Nanobody mutations against Modifier of suppressor tRNAs

A lone tryptophan sits on a strand of the target, Modifier of suppressor tRNAs, in a site it shares with tyrosines, isoleucines and several charged residues. Our binder is a nanobody that meets this site mainly through its third hypervariable loop, CDR3.

Target sequence: MKNDQVYIVNGRKAVFRAKTERGIISTYPIAEFTFEDGEQIKIKYVPLSQTYRFIGGEIDLDIYYEGGVWKLKS

Starting nanobody: QVQLQESGGGLVQPGGSLRLSCAASGDISGIDSVGWYRQAPGHQRELVAVKQSSGGTDYTESVKGRFTISRDNARKMVYLQMNSLKPEDTAVYYCNAKRIIRGYNYTITKVYWGQGTQVTVSS

The predicted pose of the binder on its target:
């Protein structure tokens, strides 16, 4: 996924940007989607185990974090 | 979908007070935090105050002791009481709400903004 590109998220156009968030123990990767009305969806990767995909139902993209980047599963 | 609408902005003299209100509508179940941000011309939007549903409250240093955030869950309202106003407080003030959904290995934060209300502090 590329910064400043438009994706369709839950049927609406949103601009993607990869960010990071500083936590107490480590830094967390963030996928940020900003919609035209300013609403945002932020997805933080917080590994609790080795290999789970992002949970569906809240976002209709099959998005995941691997190898230091955010990816879409085709 | 959550919709936020601010009110209560205006022109006030230094040392004066204003109370900002934010009305929330739509599906507000599961809102985890509410807050106020502000943006002055030529500046980035900055956090002013945040209130967690768990009870935690925090303020940016320049407003501590002068501003108070509160929430009325029954009326779906968020307030910002602003006392001892200074010209430096002049900005557009934005209501903010966040919903946090925790999944396995991922946390989703949905962020909602109001349209803003102007506060001007001038003689």

Every structure and every change in binding described here is a computational prediction, and none has been measured. Numbering runs sequentially along each chain and follows no antibody scheme. Each round mutates the working design, meaning the best nanobody so far, and mutations lie in CDR3 unless noted.

Round 1. Q: Is the variant with Y104S and N105S predicted to be the better binder? A: No, it is predicted worse than the starting design. Binder Tyr104 rests against target Tyr52, whereas serine only grazes the surface. Ser105 keeps the backbone hydrogen bond to target Val46 but loses the asparagine's contacts with Tyr45, Pro47 and Leu48. Two small side chains probably cover too little of this target loop.

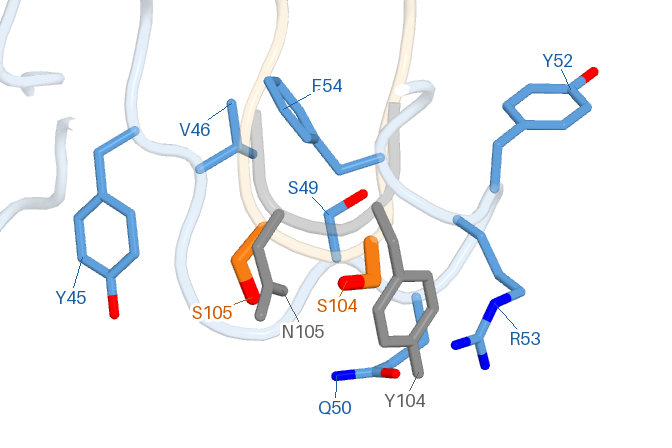
Y104S and N105S, with old side chains in gray, new ones in orange, and target residues including Tyr45, Val46 and Tyr52 in blue. The close-ups each come from a single predicted structure, whose polar contacts are dashed; a bond that most other predictions lack is treated as absent in the text.

Round 2. Q: True or false: Y104I with Y106S changes binding very little. A: False; predicted binding deteriorates sharply, and the variant has no reliable placement. In the working design, binder Tyr106 nestles among target Ile43, Tyr45, Arg53, Phe54 and the lone tryptophan, Trp70, and hydrogen-bonds to the backbone of Tyr65. Serine could hardly fill that space, though Y104I may share the blame.

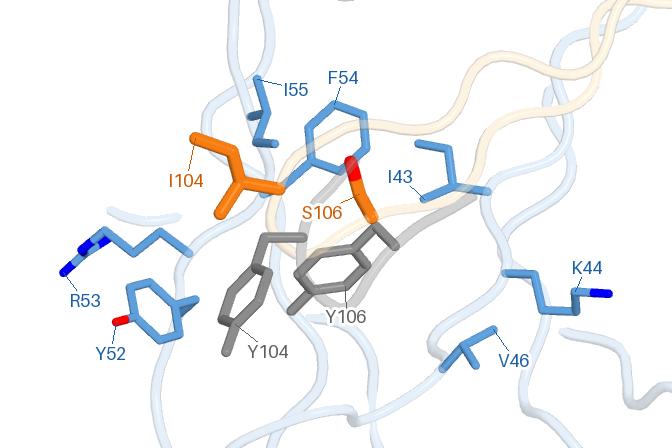
Y104I and Y106S laid onto the working design's pose, near target Ile43, Tyr52 and Phe54.

Round 3. Q: If you tried T109Q, what would you anticipate for binding? A: A predicted decline. Binder Thr109 pairs its backbone with target Lys42, and with glutamine the binding arrangement becomes uncertain. Glutamine can make the same backbone bond, so the contacts do not explain the result. Perhaps threonine's preference for an extended strand helps.

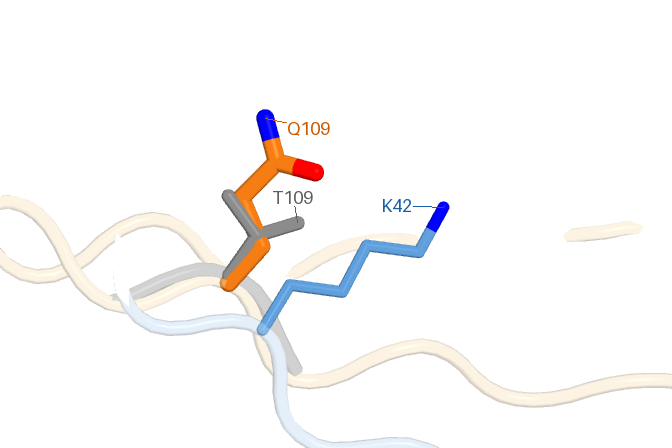
T109Q beside target Lys42.

Round 4. Q: Is a variant carrying Y104K and T109Y predicted to bind better? A: No, far worse, and its position on the target is unresolved. It replaces both the ring that touches target Tyr52 and the threonine opposite target Lys42. Lost packing or a disturbed strand could each be responsible.

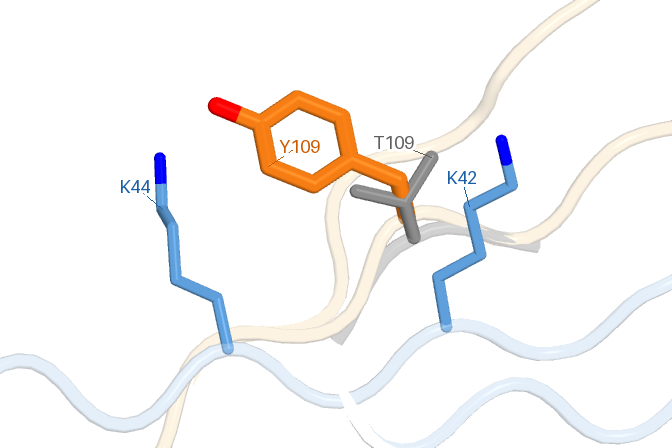
T109Y superimposed on the working design's pose, with target Lys42 and Lys44.

Round 5. Q: True or false: N105V, Y106F and V111N together leave binding much as it is. A: False; computed binding falls steeply, with no dependable structure to inspect. Phenylalanine lacks the hydroxyl that can reach the backbone of target Tyr65, and valine lacks the amide that bonds to target Leu48. Asparagine also puts a polar group where binder Val111 lies against target Gln40 and Lys42. We cannot separate these costs.

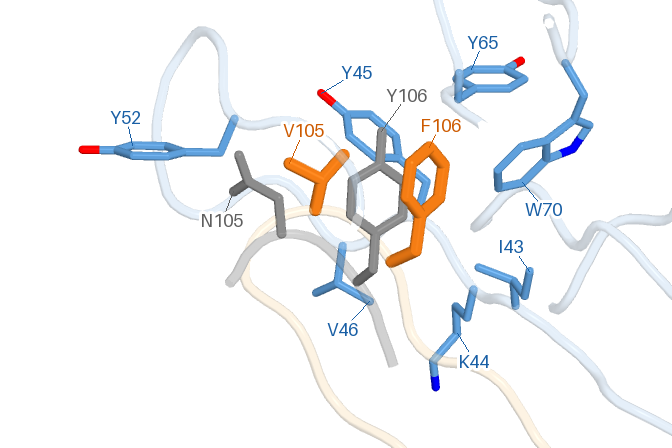
N105V and Y106F laid onto the working design's pose, near target Tyr45, Tyr65 and Trp70.

Round 6. Q: What would you expect from G103Y with Y104W? A: Weaker predicted binding. Binder Gly103 only brushes target Ile55, while its neighbor Tyr104 leans on target Tyr52. The variant cannot be placed with confidence, but two bulky rings may crowd the loop or remove flexibility that glycine provides.

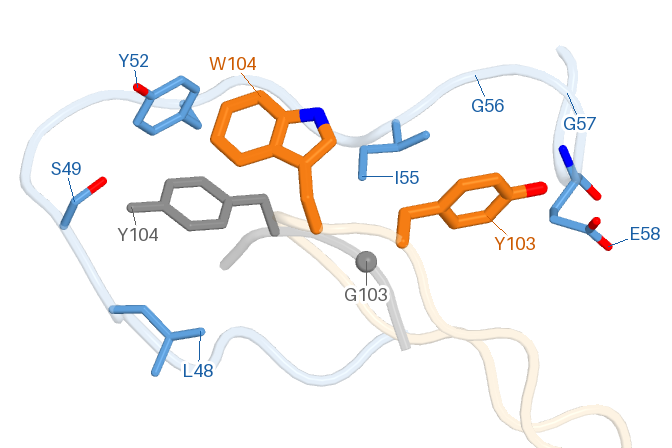
G103Y and Y104W overlaid on the working design's pose, with target Tyr52, Ile55 and Glu58.

Round 7. Q: Is the I108L variant predicted to be the better binder? A: Yes, predicted better, and it replaces the starting nanobody as the working design. Binder Ile108 touches target Ile43, Phe54 and Glu58. Leucine gives up Phe54 but adds Ile41, Ile55 and Ile59. Nearby, binder Tyr104 picks up target Phe54 and binder Tyr106 picks up target Ile55, while binder Lys110 leaves target Ile41. Leucine is the same size as isoleucine but branches farther from the backbone, which seems to suit this hydrophobic patch.

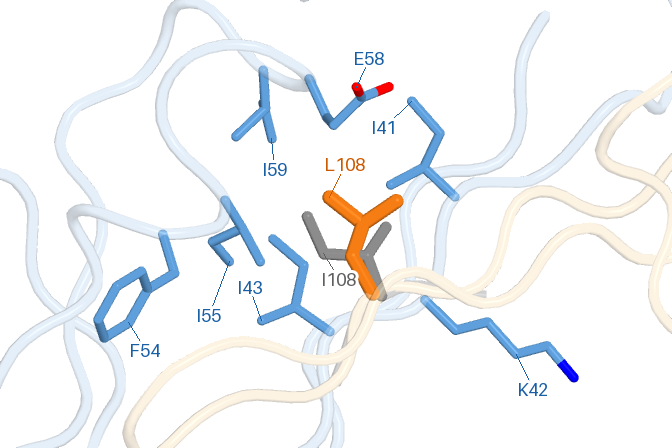
I108L among target Ile41, Ile43, Ile55 and Ile59.

Round 8. Q: True or false: adding Y104F and N105V makes little difference. A: False; modelled binding is much poorer, and no trustworthy pose emerges. Binder Tyr104 now lies against target Thr51 and Phe54, and phenylalanine would retain its ring. Valine, however, cannot reproduce the side-chain hydrogen bonds from binder Asn105 to the backbone of target Leu48 and Ser49. That is a plausible cause, though it is not isolated here.

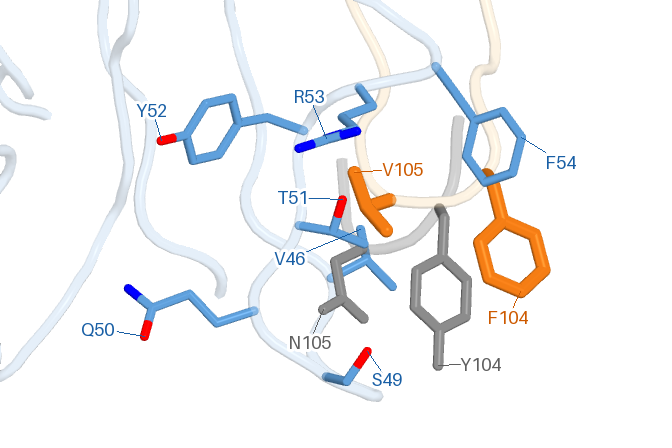
Y104F and N105V set onto the working design's pose, near target Ser49, Thr51 and Phe54.

Round 9. Q: Suppose you tried N105V with V111A: what would follow? A: A large predicted decline, with the complex left ill defined. The amide at 105 is missing again, and alanine offers less surface than binder Val111 to target Gln40 and Lys42. The pair may loosen both ends of the binder's paired strand.

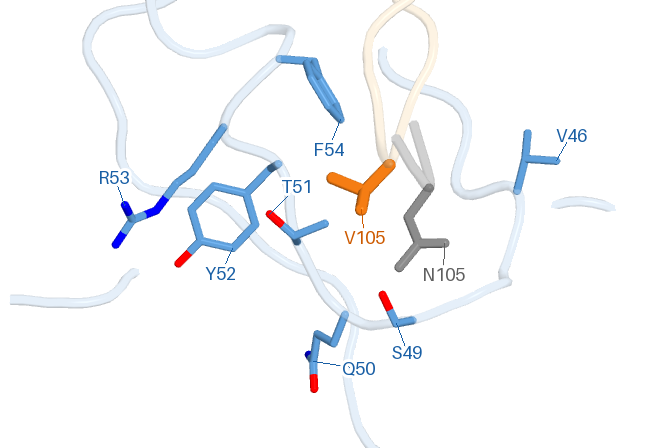
N105V laid onto the working design's pose, beside target Val46 and Ser49.

Round 10. Q: Are Y104F and K110G predicted to make a better binder? A: No, a far worse one, with no convincing fit to the target. Binder Lys110 forms a salt bridge with Glu58 on the target's helix. Glycine removes the charge and makes the backbone floppier, and either could hurt, as could losing the hydroxyl at 104.

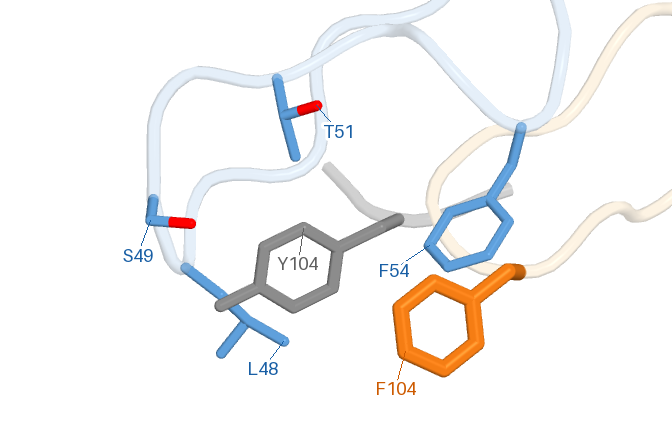
Y104F overlaid on the working design's pose, with target Thr51 and Phe54.

Round 11. Q: True or false: T107K hardly alters binding. A: False; predicted binding deteriorates greatly, and the new contacts cannot be read reliably. Binder Thr107 pairs backbones with target Lys44 and also sits against it. A lysine here would put like charges side by side while removing a good strand former, and both effects may contribute.

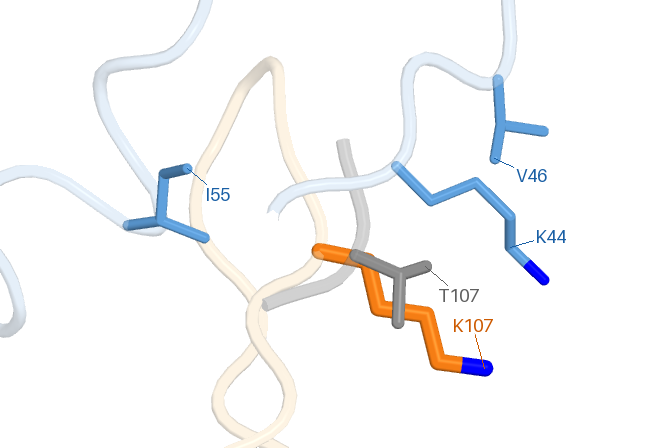
T107K superimposed on the working design's pose, near target Lys44, Val46 and Ile55.

Round 12. Q: What would you anticipate from N105E, T107V and V111R? A: A steep drop in computed binding, without a settled pose. Glutamate cannot donate hydrogen bonds to the target loop as asparagine can, valine removes a hydroxyl beside target Lys44, and arginine brings positive charge toward target Lys42. Any of the three might be at fault.

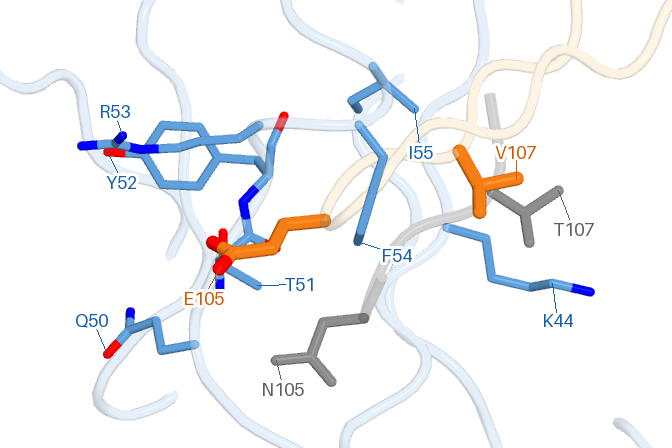
N105E and T107V laid onto the working design's pose, with target Lys44, Gln50 and Arg53.

Round 13. Q: Is the variant with Y104Q, N105I and V111H predicted to bind better? A: No, far worse, and how it would dock is unclear. It gives up the ring against target Phe54, the amide bonded to target Leu48 and Ser49, and the valine beside target Gln40. Isoleucine at 105 is nonpolar and branched like valine, so it may pose a similar problem.

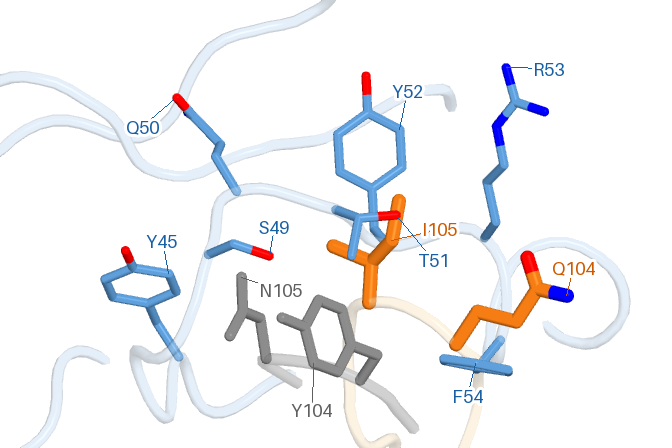
Y104Q and N105I set onto the working design's pose, near target Ser49, Thr51 and Phe54.

Round 14. Q: True or false: G56S, in CDR2, together with N105R changes binding very little. A: False; predicted binding improves, and both mutations join the working design. Binder position 56 makes no lasting target contact before or after. Arg105 keeps the backbone pairing with target Val46 and trades the asparagine's side-chain bonds for a backbone-to-backbone bond with target Ser49. The backbone of binder Tyr104 also gains a bond to target Thr51. Closer pairing of the two loops is a likely explanation, although neither mutation is tested alone.

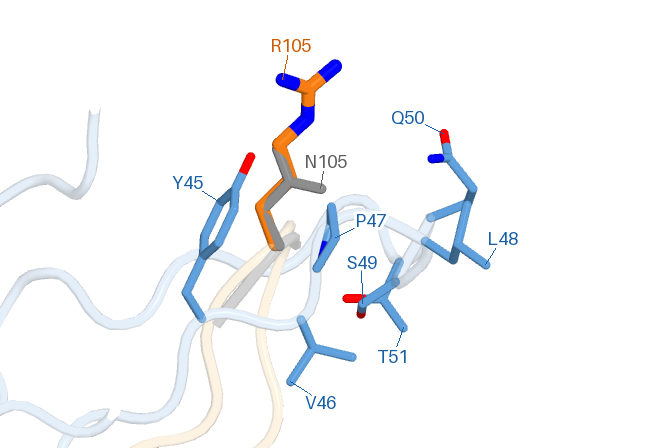
N105R beside target Val46, Pro47, Leu48 and Ser49.

Round 15. Q: If you tried R102L, Y104S and V111I, what would you expect? A: A predicted decline. Binder position 102 stays at the fringe, and Ile111 reproduces the valine's contacts. Ser104 keeps a backbone bond to target Arg53 but loses the bond to Thr51 and the packing against Gln50 and Phe54, which looks like the main cost. Elsewhere, binder Trp113 gains a hydrogen bond to target Gln40, and binder Gln1 loses one to target Glu39.

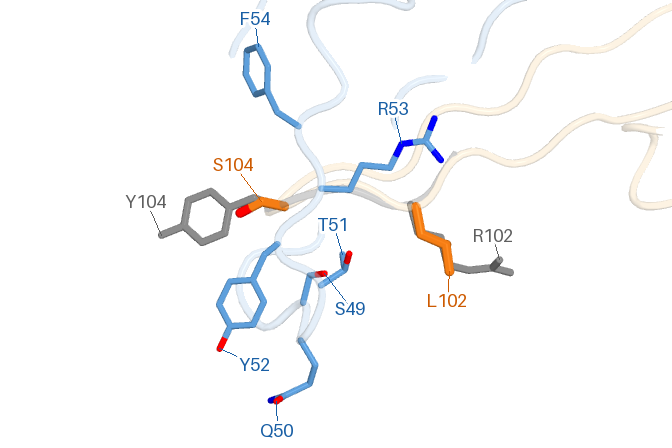
R102L and Y104S with target Gln50, Thr51, Arg53 and Phe54.

Round 16. Q: Is the variant with R102Y, Y104N and Y112W predicted to be the better binder? A: Yes, predicted better, and all three are carried forward. Tyr102 remains peripheral. Asn104 preserves the backbone bonds to target Thr51 and Arg53 and the contact with Phe54, and its amide adds a bond to the Thr51 backbone. Trp112 rests on target Glu39 as the tyrosine does and also hydrogen-bonds to it. Binder Trp113 and Gln1 change as in round 15, and binder Gly103 loses a bond to target Thr51. The new bonds at 104 and 112 plausibly help, but their shares are unknown.

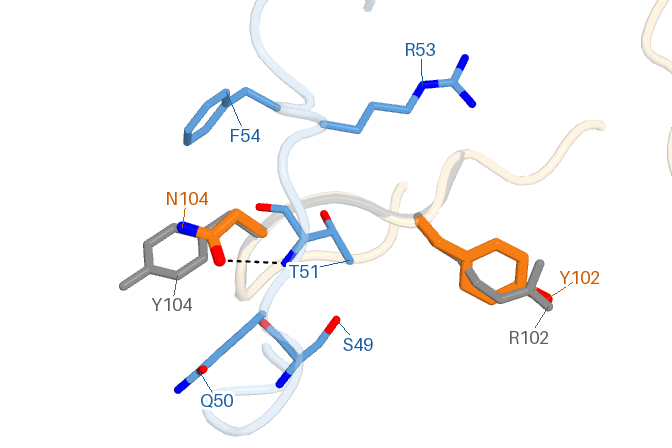
R102Y and Y104N with target Thr51, Arg53 and Phe54.

Round 17. Q: True or false: Y102F with Y106H has little effect on binding. A: False; modelled binding deteriorates severely. Phe102 gives up only a faint contact. His106 touches target Tyr45 and Phe54 but loses the tyrosine's contacts with Ile43, Ile55, Tyr64 and Trp70 and its bond to Tyr65. The salt bridge from binder Arg99 to target Glu58 also goes, along with backbone bonds from binder Gly103 and Asn104, despite some new packing nearby. The smaller, more polar ring probably underfills the pocket.

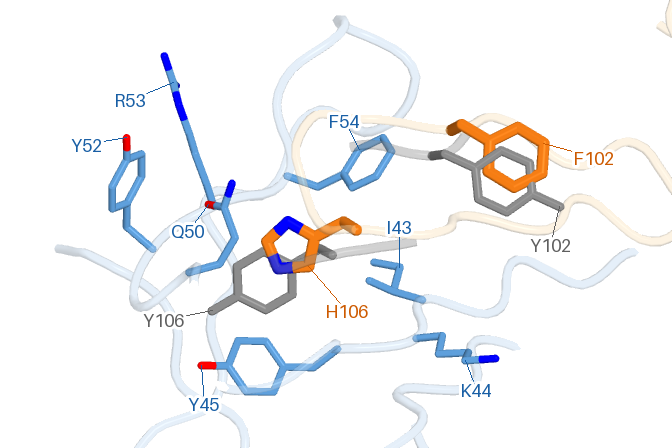
Y102F and Y106H near target Ile43, Tyr45 and Phe54.

Round 18. Q: What outcome would you anticipate for T107Y? A: A large decline in predicted binding, with no credible arrangement of the complex. Tyrosine is uncharged, so repulsion from target Lys44 cannot account for both this result and T107K. The shared explanation may be that this position needs a compact, strand-favoring side chain.

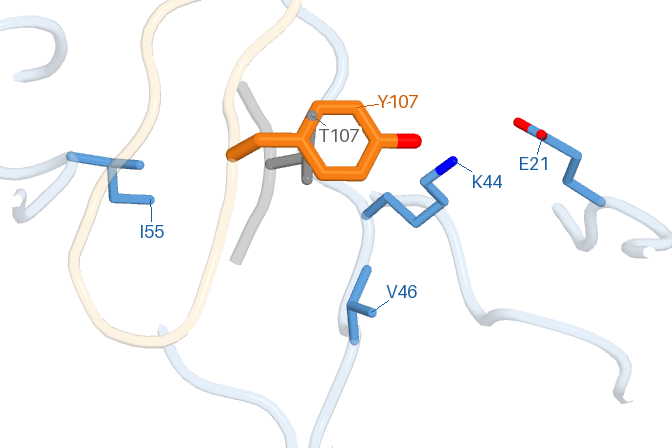
T107Y overlaid on the working design's pose, with target Glu21, Lys44 and Val46.

Round 19. Q: Are N104Y and R105V predicted to improve on the working design? A: No, the variant is predicted far worse. The restored Tyr104 only skims the target, without the asparagine's bonds to target Thr51 and Arg53. Val105 holds target Val46 and touches Tyr45 but loses Ser49 and Pro47. Binder Arg99 and Gly103 also lose their links to the target. Since tyrosine at 104 serves earlier working designs, suspicion falls on valine reshaping the loop.

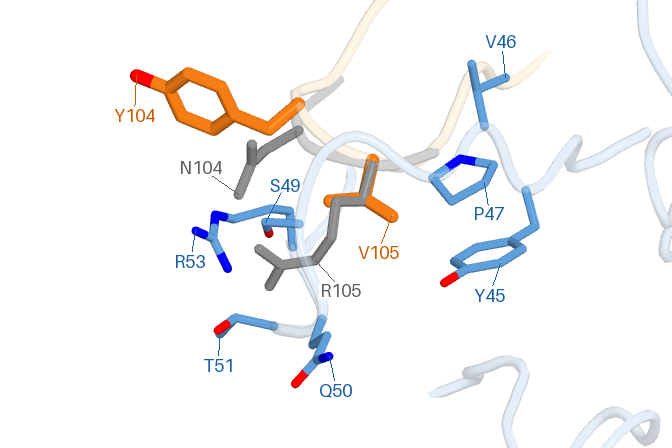
N104Y and R105V with target Val46, Ser49, Thr51 and Arg53.

The best design overall comes from round 16. It carries G56S, R102Y, Y104N, N105R, I108L and Y112W, and it is predicted to bind far better than the start, with a confidently modelled interface.

Final nanobody: QVQLQESGGGLVQPGGSLRLSCAASGDISGIDSVGWYRQAPGHQRELVAVKQSSGSTDYTESVKGRFTISRDNARKMVYLQMNSLKPEDTAVYYCNAKRIIYGNRYTLTKVWWGQGTQVTVSS

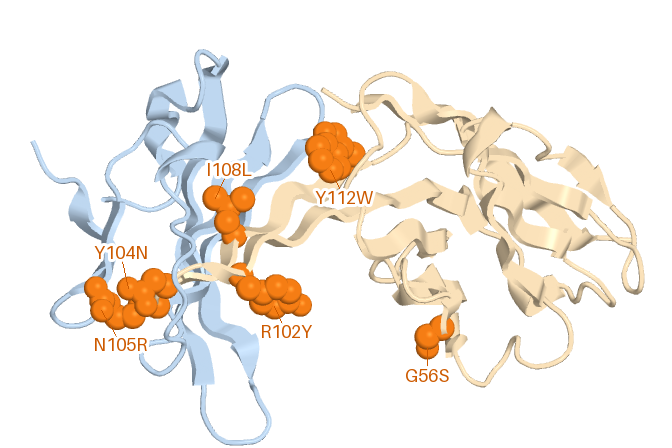
The whole final complex, with the target in pale blue, the binder in pale orange and side chains that differ from the start as orange spheres.

What does this target want from a binder? The predictions favor a CDR3 that lies alongside it as an extra strand, with binder positions 105, 107, 109 and 111 pairing backbones with target Val46, Lys44, Lys42 and Gln40. Two side chains appear to anchor that strand: tyrosine at 106, reaching target Trp70 and the Tyr65 backbone, and leucine at 108, among the target's isoleucines. Threonine is preferred over the larger residues tried at 107 and 109.

Around this core, the favored design offers Arg99 and Lys110 to target Glu58, Asn104 and Arg105 to the target loop around Ser49 and Thr51, and Trp112 to target Glu39, though none of these is tested alone. The predictions argue against shrinking Tyr106 or removing its hydroxyl, against serine at 104, and against valine or isoleucine at 105, with the caution that each of those changes comes with other mutations.